# A minibinder for a psyllid thioredoxin domain protein

The binder covers a surface made of one short helical stretch and several neighbouring loops, where aromatic side chains lie among small and polar residues. This surface belongs to thioredoxin domain-containing protein 12-like isoform X1 from Psyllidae, and the sequence shown may be just one domain of it. All structures and binding effects here are computed, and none is measured.

Target sequence: MCLMMNIGCFVLFLSSVSSKQPNYARGFGDHLKWQLLDQGLTAAKESRKPIMAVFHKSWCGACRSLGPKVANSDKIAELSKHFELINVYDDEEPDDNKYFPDGSYIPRILFLDADGEVDRKIYNQKGSKEHKYFYYNAQSIVDSMQHAMQHYQADKEL

Starting binder, 91 residues: MLRGEGERVWRALPKDDDEDAEYQRMYLLFLFDKNRLKLERKIRSEEQLLEVIDGIAAAHRRVRREAPDLSPDERRRLLAEAMRRIIERLQ

A model of the two together, with the target as the first chain:
């Protein structure tokens, strides 16, 4: 019984490790499949999943405070399997106005469709009207992920 | 250069277990980060940096005292106004 429990725990852990890609979490949860921008955009076109993209900087205190909240949320982890996850860090941020729908502040969490277009209707509804894409806790991110899933239909109709 | 000074701001803001504590701490930290370049131009000494941190902590305490009577938008406005005043005092 103890061996079976230990083997079961190790098998689950090993399966997670053996399927992992290079880790681009940058504090946002090593167990989540974070991808670089171009990598995630390509993956979304193939998978037809919506995208959750986090824009942050290494010097950003609010970003470093948000990361663990994402990492420690079991609900985000569960919902994340319905998304391509993109982590845009420091100089990786492109000079493209579509990624700045209401300004260049950080952190920013944007939701995109499978073709990489920003969905401006998905934002932190309980947050600042001036900084709509600023999130400060896991629950607001969960709410937006659920909202995005209601608009995204591909994975439900496979 | 104010890289990493966000940790000092974070530590200066008292942790509170209610739903508003995390919000106010995160939003004040966000406002500090958002104004980083302006603050870098104006802060010339450790004393001035400590004055900014103390001002942020004082704004946090004041808005916390008034939290039961304020809407979330009104609280955000007061925090943003406090940050503007802190920056203005550096001139």
């Amino acid at each position: 019984m103890c061996l079976m429990m230990n083997i079961g725990c190790f098998v689950l852990f090993l399966s997670s490790v053996s399927s992992k890609q290079p880790n681009y979490a940058r504090g946002f949860g090593d167990h989540l499949k974070w991808q670089l921008l171009d990598q995630g955009l390509t993956a979304a076109k193939e998978s037809r999943k919506p995208i959750m993209a986090v824009f942050h900087k290494s010097w950003c205190g609010a970003c470093r405070s948000l990361g663990p909240k994402v990492a420690n949320s079991d609900k985000i982890a569960e919902l994340s399997k319905h998304f391509e996850l993109i982590n845009v860090y420091d100089d990786e941020e492109p000079d493209d106005n579509k990624y700045f729908p209401d300004g260049s502040y950080i952190p920013r969490i944007l939701f995109l469709d499978a073709d990489g277009e920003v969905d401006r209707k998905i934002y932190n509804q309980k947050g600042s009207k001036e900084h709509k894409y600023f999130y400060y806790n896991a629950q607001s991110i969960v709410d937006s992920m659920q909202h995005a899933m209601q608009h995204y239909q591909a994975d439900k109709e496979l | 250069m104010l890289r990493g000074e966000g940790e000092r701001v974070w530590r200066a803001l008292p942790k509170d277990d209610d739903e508003d504590a995390e919000y106010q701490r995160m939003y004040l930290l966000f406002l500090f980060d958002k104004n980083r370049l302006k603050l870098e131009r104006k802060i010339r000494s450790e004393e001035q940096l400590l004055e900014v941190i103390d001002g942020i902590a004082a704004a946090h305490r004041r808005v916390r005292r008034e939290a039961p009577d304020l809407s979330p938008d009104e609280r955000r406005r007061l925090l943003a106004e406090a940050m503007r005043r802190i920056i203005e005092r550096l001139q």

In the starting model, the binder's second helix runs from E22, paired with target K69, past M26 and F30 to D33, which hydrogen-bonds to the backbone of target G61 and A62. Binder R3 and R36 touch target W59, and the fourth helix meets the target loop around G127. Each round is compared with the baseline, the best design up to that point.

## The second and fourth helices

Round 1 combines Y23D, D33E and A80L, which may render the binder far more potent at binding the target. On the second helix, D23 keeps the tyrosine's contact with target Y136 and adds a hydrogen bond to target N137. E33 retains the backbone hydrogen bonds to target G61 and A62, and its longer side chain rests on G61 as well as C60. A carboxylate plausibly suits this spot because backbone NH groups are exposed where a helix begins.

Position 80, on the fourth helix, makes no steady target contact before or after. Elsewhere, binder R76 gains hydrogen bonds to target Y136 and the K126 backbone, while binder M26 loses target A62. The credit cannot be divided, and all three mutations enter the baseline.

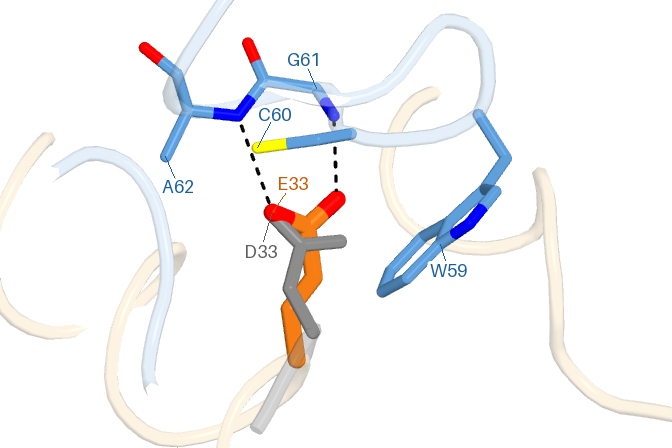
D33E beside target W59, C60, G61 and A62, with the old side chain in gray, the new one in orange and target residues in blue. These views use one predicted model apiece and draw its polar contacts as dashes; the text goes by what most predictions agree on, which may be fewer bonds.

When K34Y and R76H are applied in round 2, predicted binding strengthens. Binder K34 touches target H131, whereas Y34 reaches Y105 too, perhaps because a broad ring fits well between aromatic neighbours. H76 gives up the arginine's bond to the target K126 backbone, keeps the hydrogen bond to Y136 and lies against G127 and S128. Either mutation could account for the gain, and both carry forward.

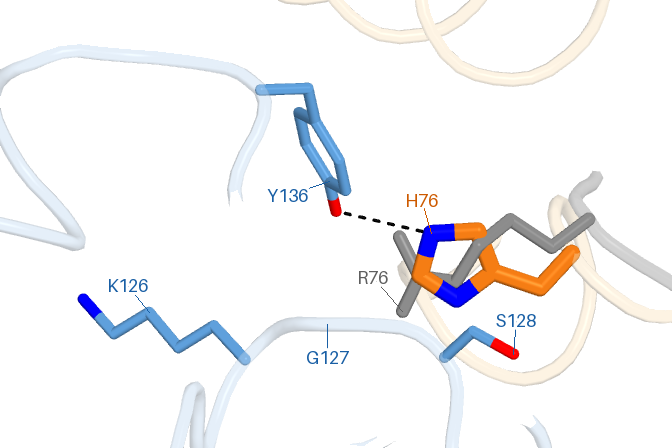
R76H with target K126, G127, S128 and Y136.

For this binder, round 3's E33R and Y34I are predicted to hinder binding severely. The variant has no reliable bound model, so only the old contacts can guide interpretation. Arginine puts a positive charge where E33 accepts hydrogen bonds from the target backbone, and isoleucine removes the ring lying on target Y105 and H131. The baseline stands.

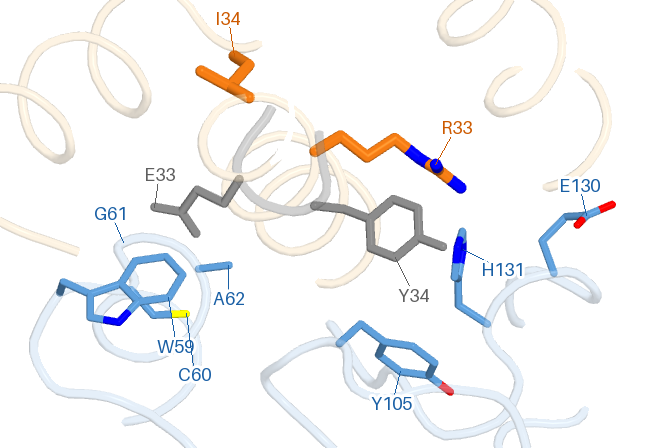
E33R and Y34I, overlaid on the baseline pose, with target W59, C60, G61, A62, Y105, E130 and H131.

## The second helix and its surroundings

Round 4 brings R3Y, D23F and M26I, which may leave the binder much less potent than the baseline. Its placement on the target is uncertain. R3, in a binder loop, rests on target W59 in the baseline. Phenylalanine cannot reproduce D23's hydrogen bond to target N137, and branched isoleucine may not follow M26 across target S65, L66, K69 and Y136. None of the three is kept.

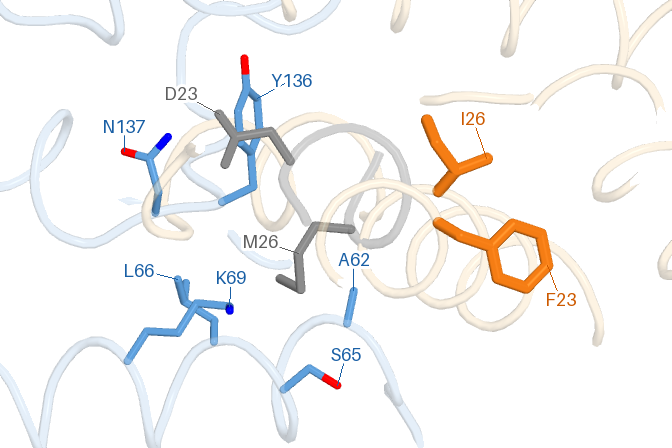
M26I and D23F, overlaid on the baseline pose, with target A62, S65, L66, K69, Y136 and N137.

With E22L alone in round 5, contact with the target should weaken sharply. Binder E22 forms a salt bridge with target K69, and the leucine variant yields no dependable pose. Leucine is similar in size but uncharged, so the lost charge pairing is the likeliest explanation. E22 stays.

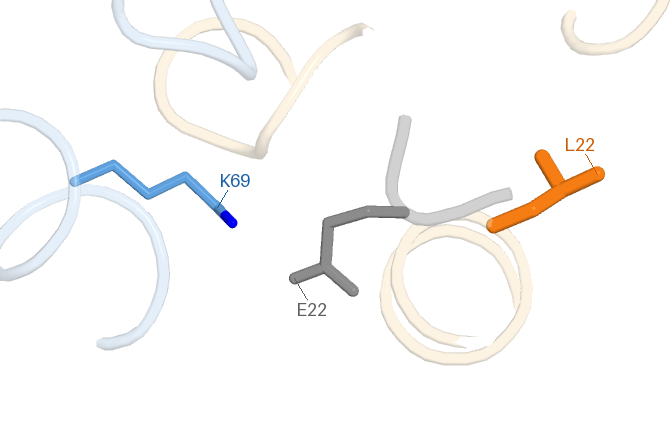
E22L, overlaid on the baseline pose, with target K69.

In round 6, D23L, Y34H and P72V together hinder predicted binding greatly. No convincing complex emerges. Leucine cannot hydrogen-bond to target N137, and histidine's smaller ring may not span target Y105 and H131. P72, on the binder's fourth helix, only grazes target K126, so its contacts offer little explanation. The set is dropped.

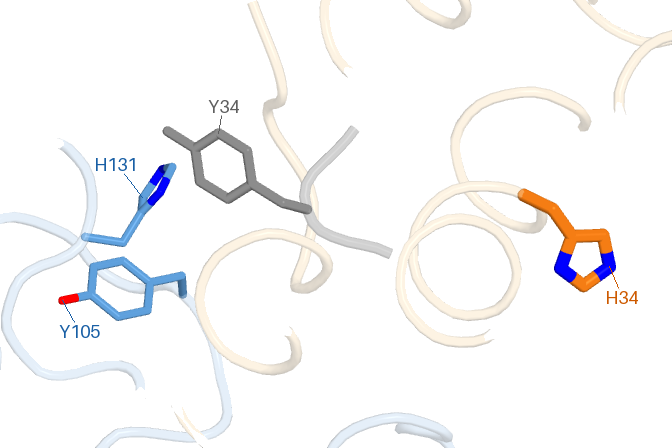
Y34H, overlaid on the baseline pose, with target Y105 and H131.

D23Y and M26L, in round 7, may make the binder far weaker, and its binding position is unresolved. Tyrosine at 23 returns to the starting residue, which touches target Y136 without bonding to N137. Since the starting design docks with that tyrosine, some suspicion falls on L26, which is shorter and less flexible than methionine. The pair is not separated, and neither is retained.

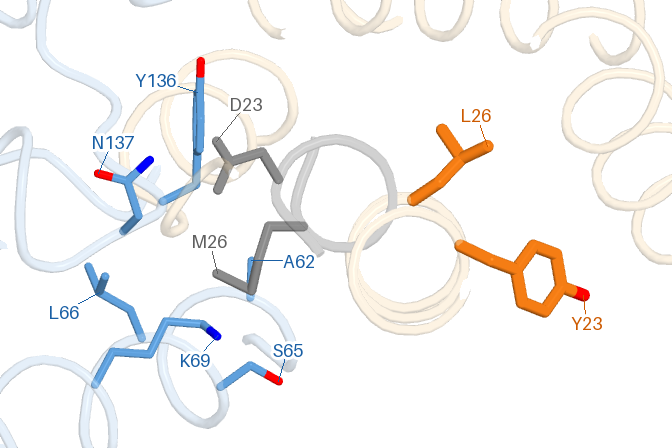
M26L and D23Y, overlaid on the baseline pose, with target A62, S65, L66, K69, Y136 and N137.

When round 8 applies D23N and L31V, modelled binding falls steeply. The variant finds no trustworthy pose. Asparagine keeps aspartate's shape and could in principle still bond to target N137, while binder L31 only brushes target H131, so the contacts do not explain the size of the loss. The missing charge or valine's poorer fit to a helix might contribute. The baseline is unchanged.

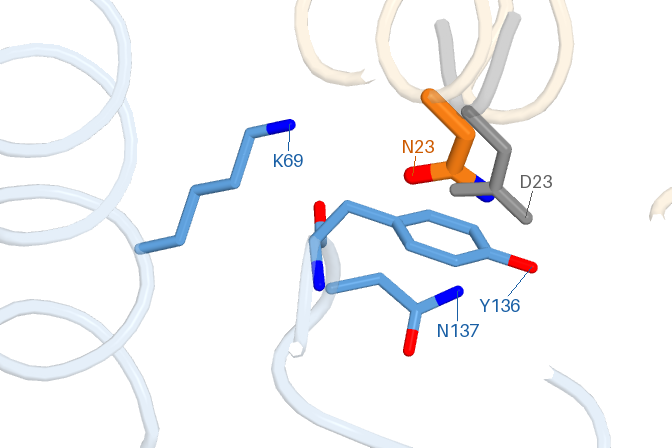
D23N with target K69, Y136 and N137.

Round 9 tests Y34I by itself, and it is predicted to hinder binding heavily. Again the complex is poorly defined. Both lysine and tyrosine at this binder position reach target H131, suggesting that a short, branched side chain lacks the necessary length. This mutation is damaging enough alone that round 3 says little about E33R. Y34 stays.

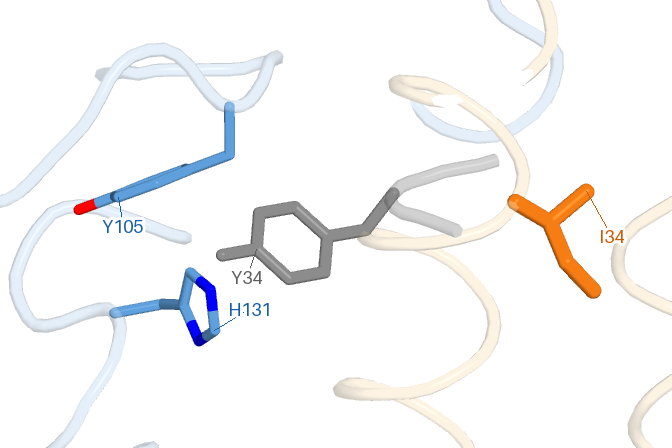
Y34I with target Y105 and H131.

Round 10 pairs D23L with M26Y, which may render the binder far less potent. No bound arrangement is well supported. The hydrogen bond to target N137 is no longer possible, and a rigid ring at binder position 26 may crowd target S65, L66 and K69, where methionine can bend to fit. Both are discarded.

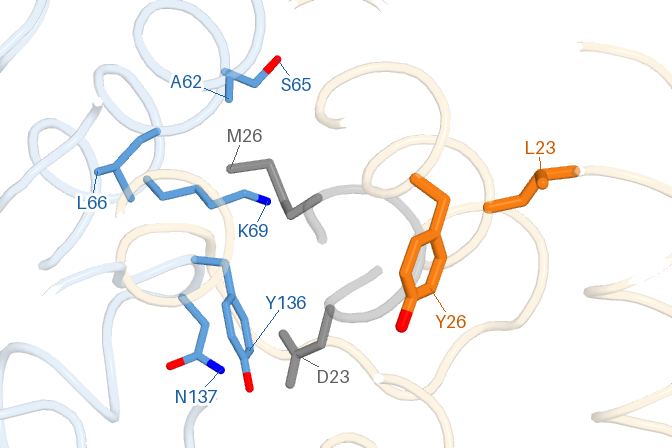
M26Y and D23L, overlaid on the baseline pose, with target A62, S65, L66, K69, Y136 and N137.

When D23E and E33V are applied in round 11, binding should weaken greatly, and the model cannot place the binder with confidence. E23 keeps the charge, but its extra length may misalign it with target N137. Valine has no side-chain acceptor for the backbone of target G61 and A62. Neither mutation is adopted.

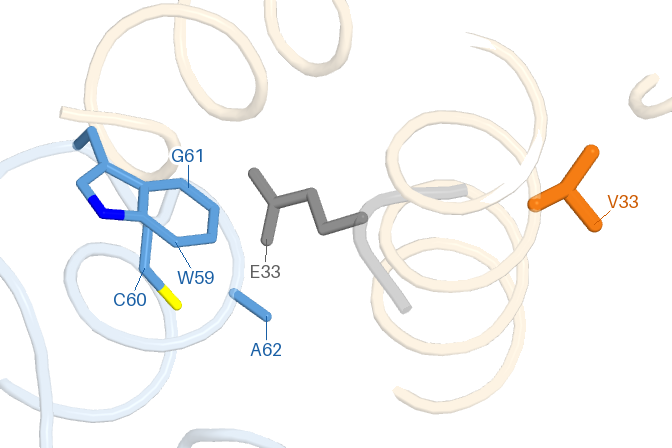
E33V, overlaid on the baseline pose, with target W59, C60, G61 and A62.

## The target's helix and the loop from K126 to N137

For this binder, M26A and H76R in round 12 are expected to hinder binding substantially. A26 only skims target S65, K69, F134 and Y136, in place of methionine's close packing. Binder W10 also loses target S65, and the salt bridge from binder E22 to target K69 disappears. R76 leaves target S128 but recovers its bond to the K126 backbone, the arrangement seen after round 1. This suggests that the hollow left at 26 does much of the harm, though the reversion may add to it. The baseline holds.

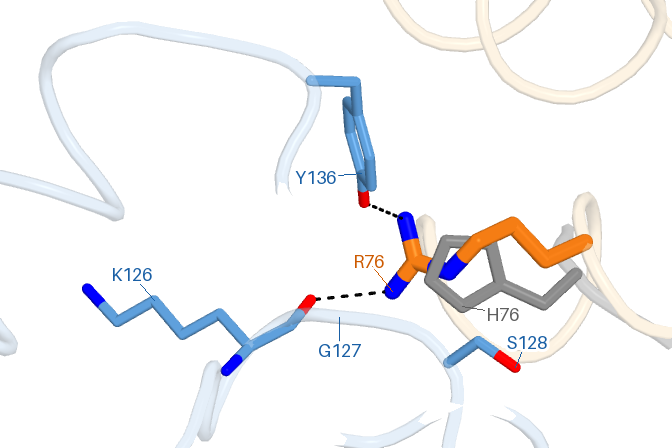
H76R with target K126, G127, S128 and Y136.

Round 13's E22T, M26I and L29Y may lower potency by a wide margin, with no credible pose to inspect. Threonine cannot form a salt bridge with target K69, and isoleucine again replaces the flexible methionine. Binder L29 lies against the small target residues G61 and A62, where tyrosine may be too bulky. None carries forward.

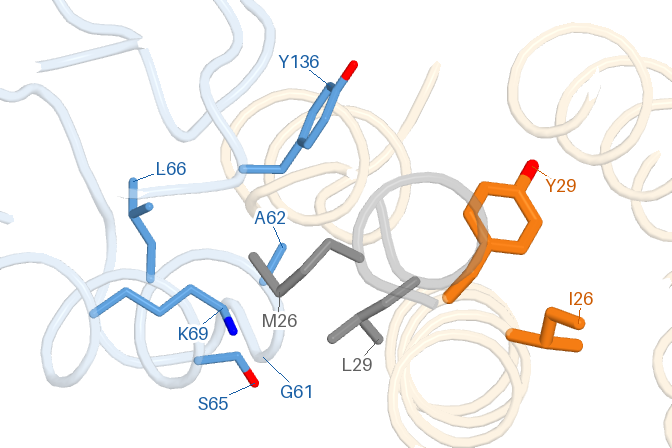
M26I and L29Y, overlaid on the baseline pose, with target G61, A62, S65, L66, K69 and Y136.

When D23G, M26R and E33D are applied in round 14, the computed interaction weakens greatly. G23 loses target N137 and scarcely meets Y136. R26 touches target Y136 and hydrogen-bonds to S65, but it brings a positive charge close to K69, a likely source of repulsion. D33 keeps the backbone hydrogen bonds with less packing on target G61.

Binder W10 loses target S65, and the salt bridges from binder E22 and D73 vanish. New hydrogen bonds from binder Y27 to target H131 and from D73 to the target K129 backbone apparently do not compensate, and the variant is set aside.

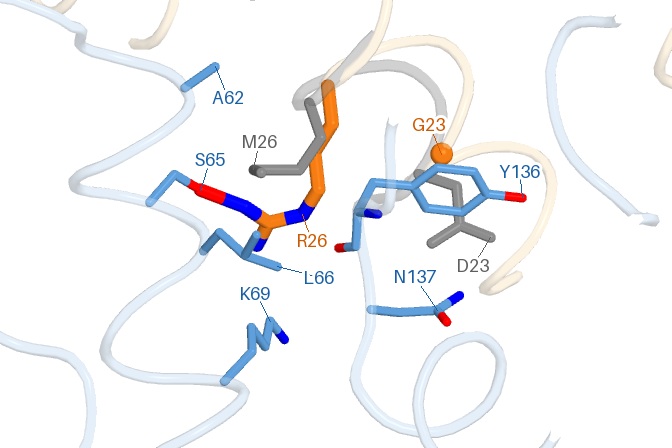
M26R and D23G with target A62, S65, L66, K69, Y136 and N137.

In round 15, Y27V is predicted to help binding greatly. In the baseline, Y27 on the second helix hydrogen-bonds to target S128 and lies against S128 and F134. V27 touches target Y136 instead, and the fourth helix changes its contacts. Binder P72 settles onto target K126, and D73 trades its salt bridge with target K129 for a backbone hydrogen bond. H76 lets go of target G127 and switches its hydrogen bond from Y136 to H131. The smaller side chain may give this loop room to fit the binder better. V27 is kept.

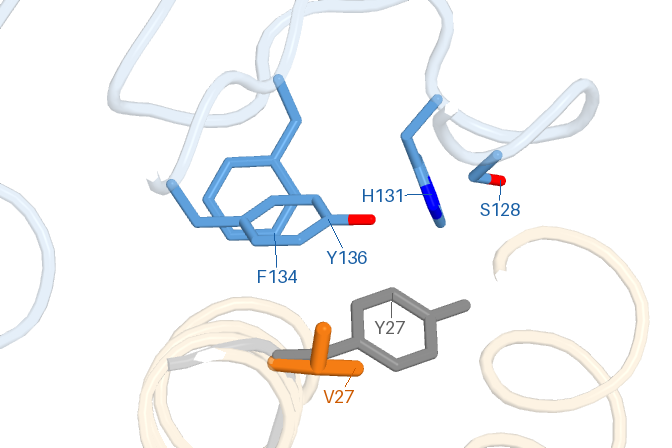
Y27V with target S128, H131, F134 and Y136.

## What the target asks of a binder

The best design overall is the round 15 variant, carrying Y23D, Y27V, D33E, K34Y, R76H and A80L. It has a confidently modelled interface and is predicted to bind far better than the starting design.

Final binder: MLRGEGERVWRALPKDDDEDAEDQRMVLLFLFEYNRLKLERKIRSEEQLLEVIDGIAAAHRRVRREAPDLSPDERHRLLLEAMRRIIERLQ

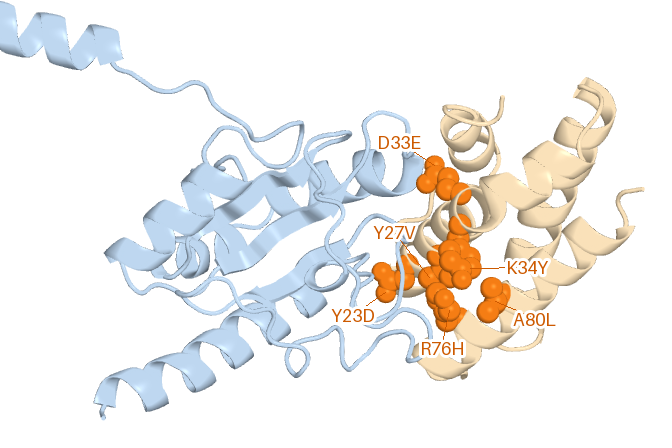
The final complex, with the target in pale blue, the binder in pale orange and side chains that differ from the start as orange spheres.

The predictions favor a second helix with acidic side chains at binder positions 22, 23 and 33, facing target K69, N137 and the G61–A62 backbone respectively. Between them, they favor flexible, nonpolar methionine at 26, compact valine at 27 and leucine at 29. Tyrosine at 34 covers target Y105 and H131, alongside binder F30, which is never varied.

Around this core, binder P72, D73 and H76 hold the target's K126–F134 loop. Binder R3, G4 and R36 engage target W59, while binder E7 pairs with target R64 and W10 rests on target S65.

The clearest things to avoid, each tested alone, are leucine in place of the acid at 22, isoleucine at 34 and the bulky tyrosine at 27. The predictions also disfavor shrinking or charging position 26, replacing D23 and removing the acid at 33, although that evidence comes only from combined mutations.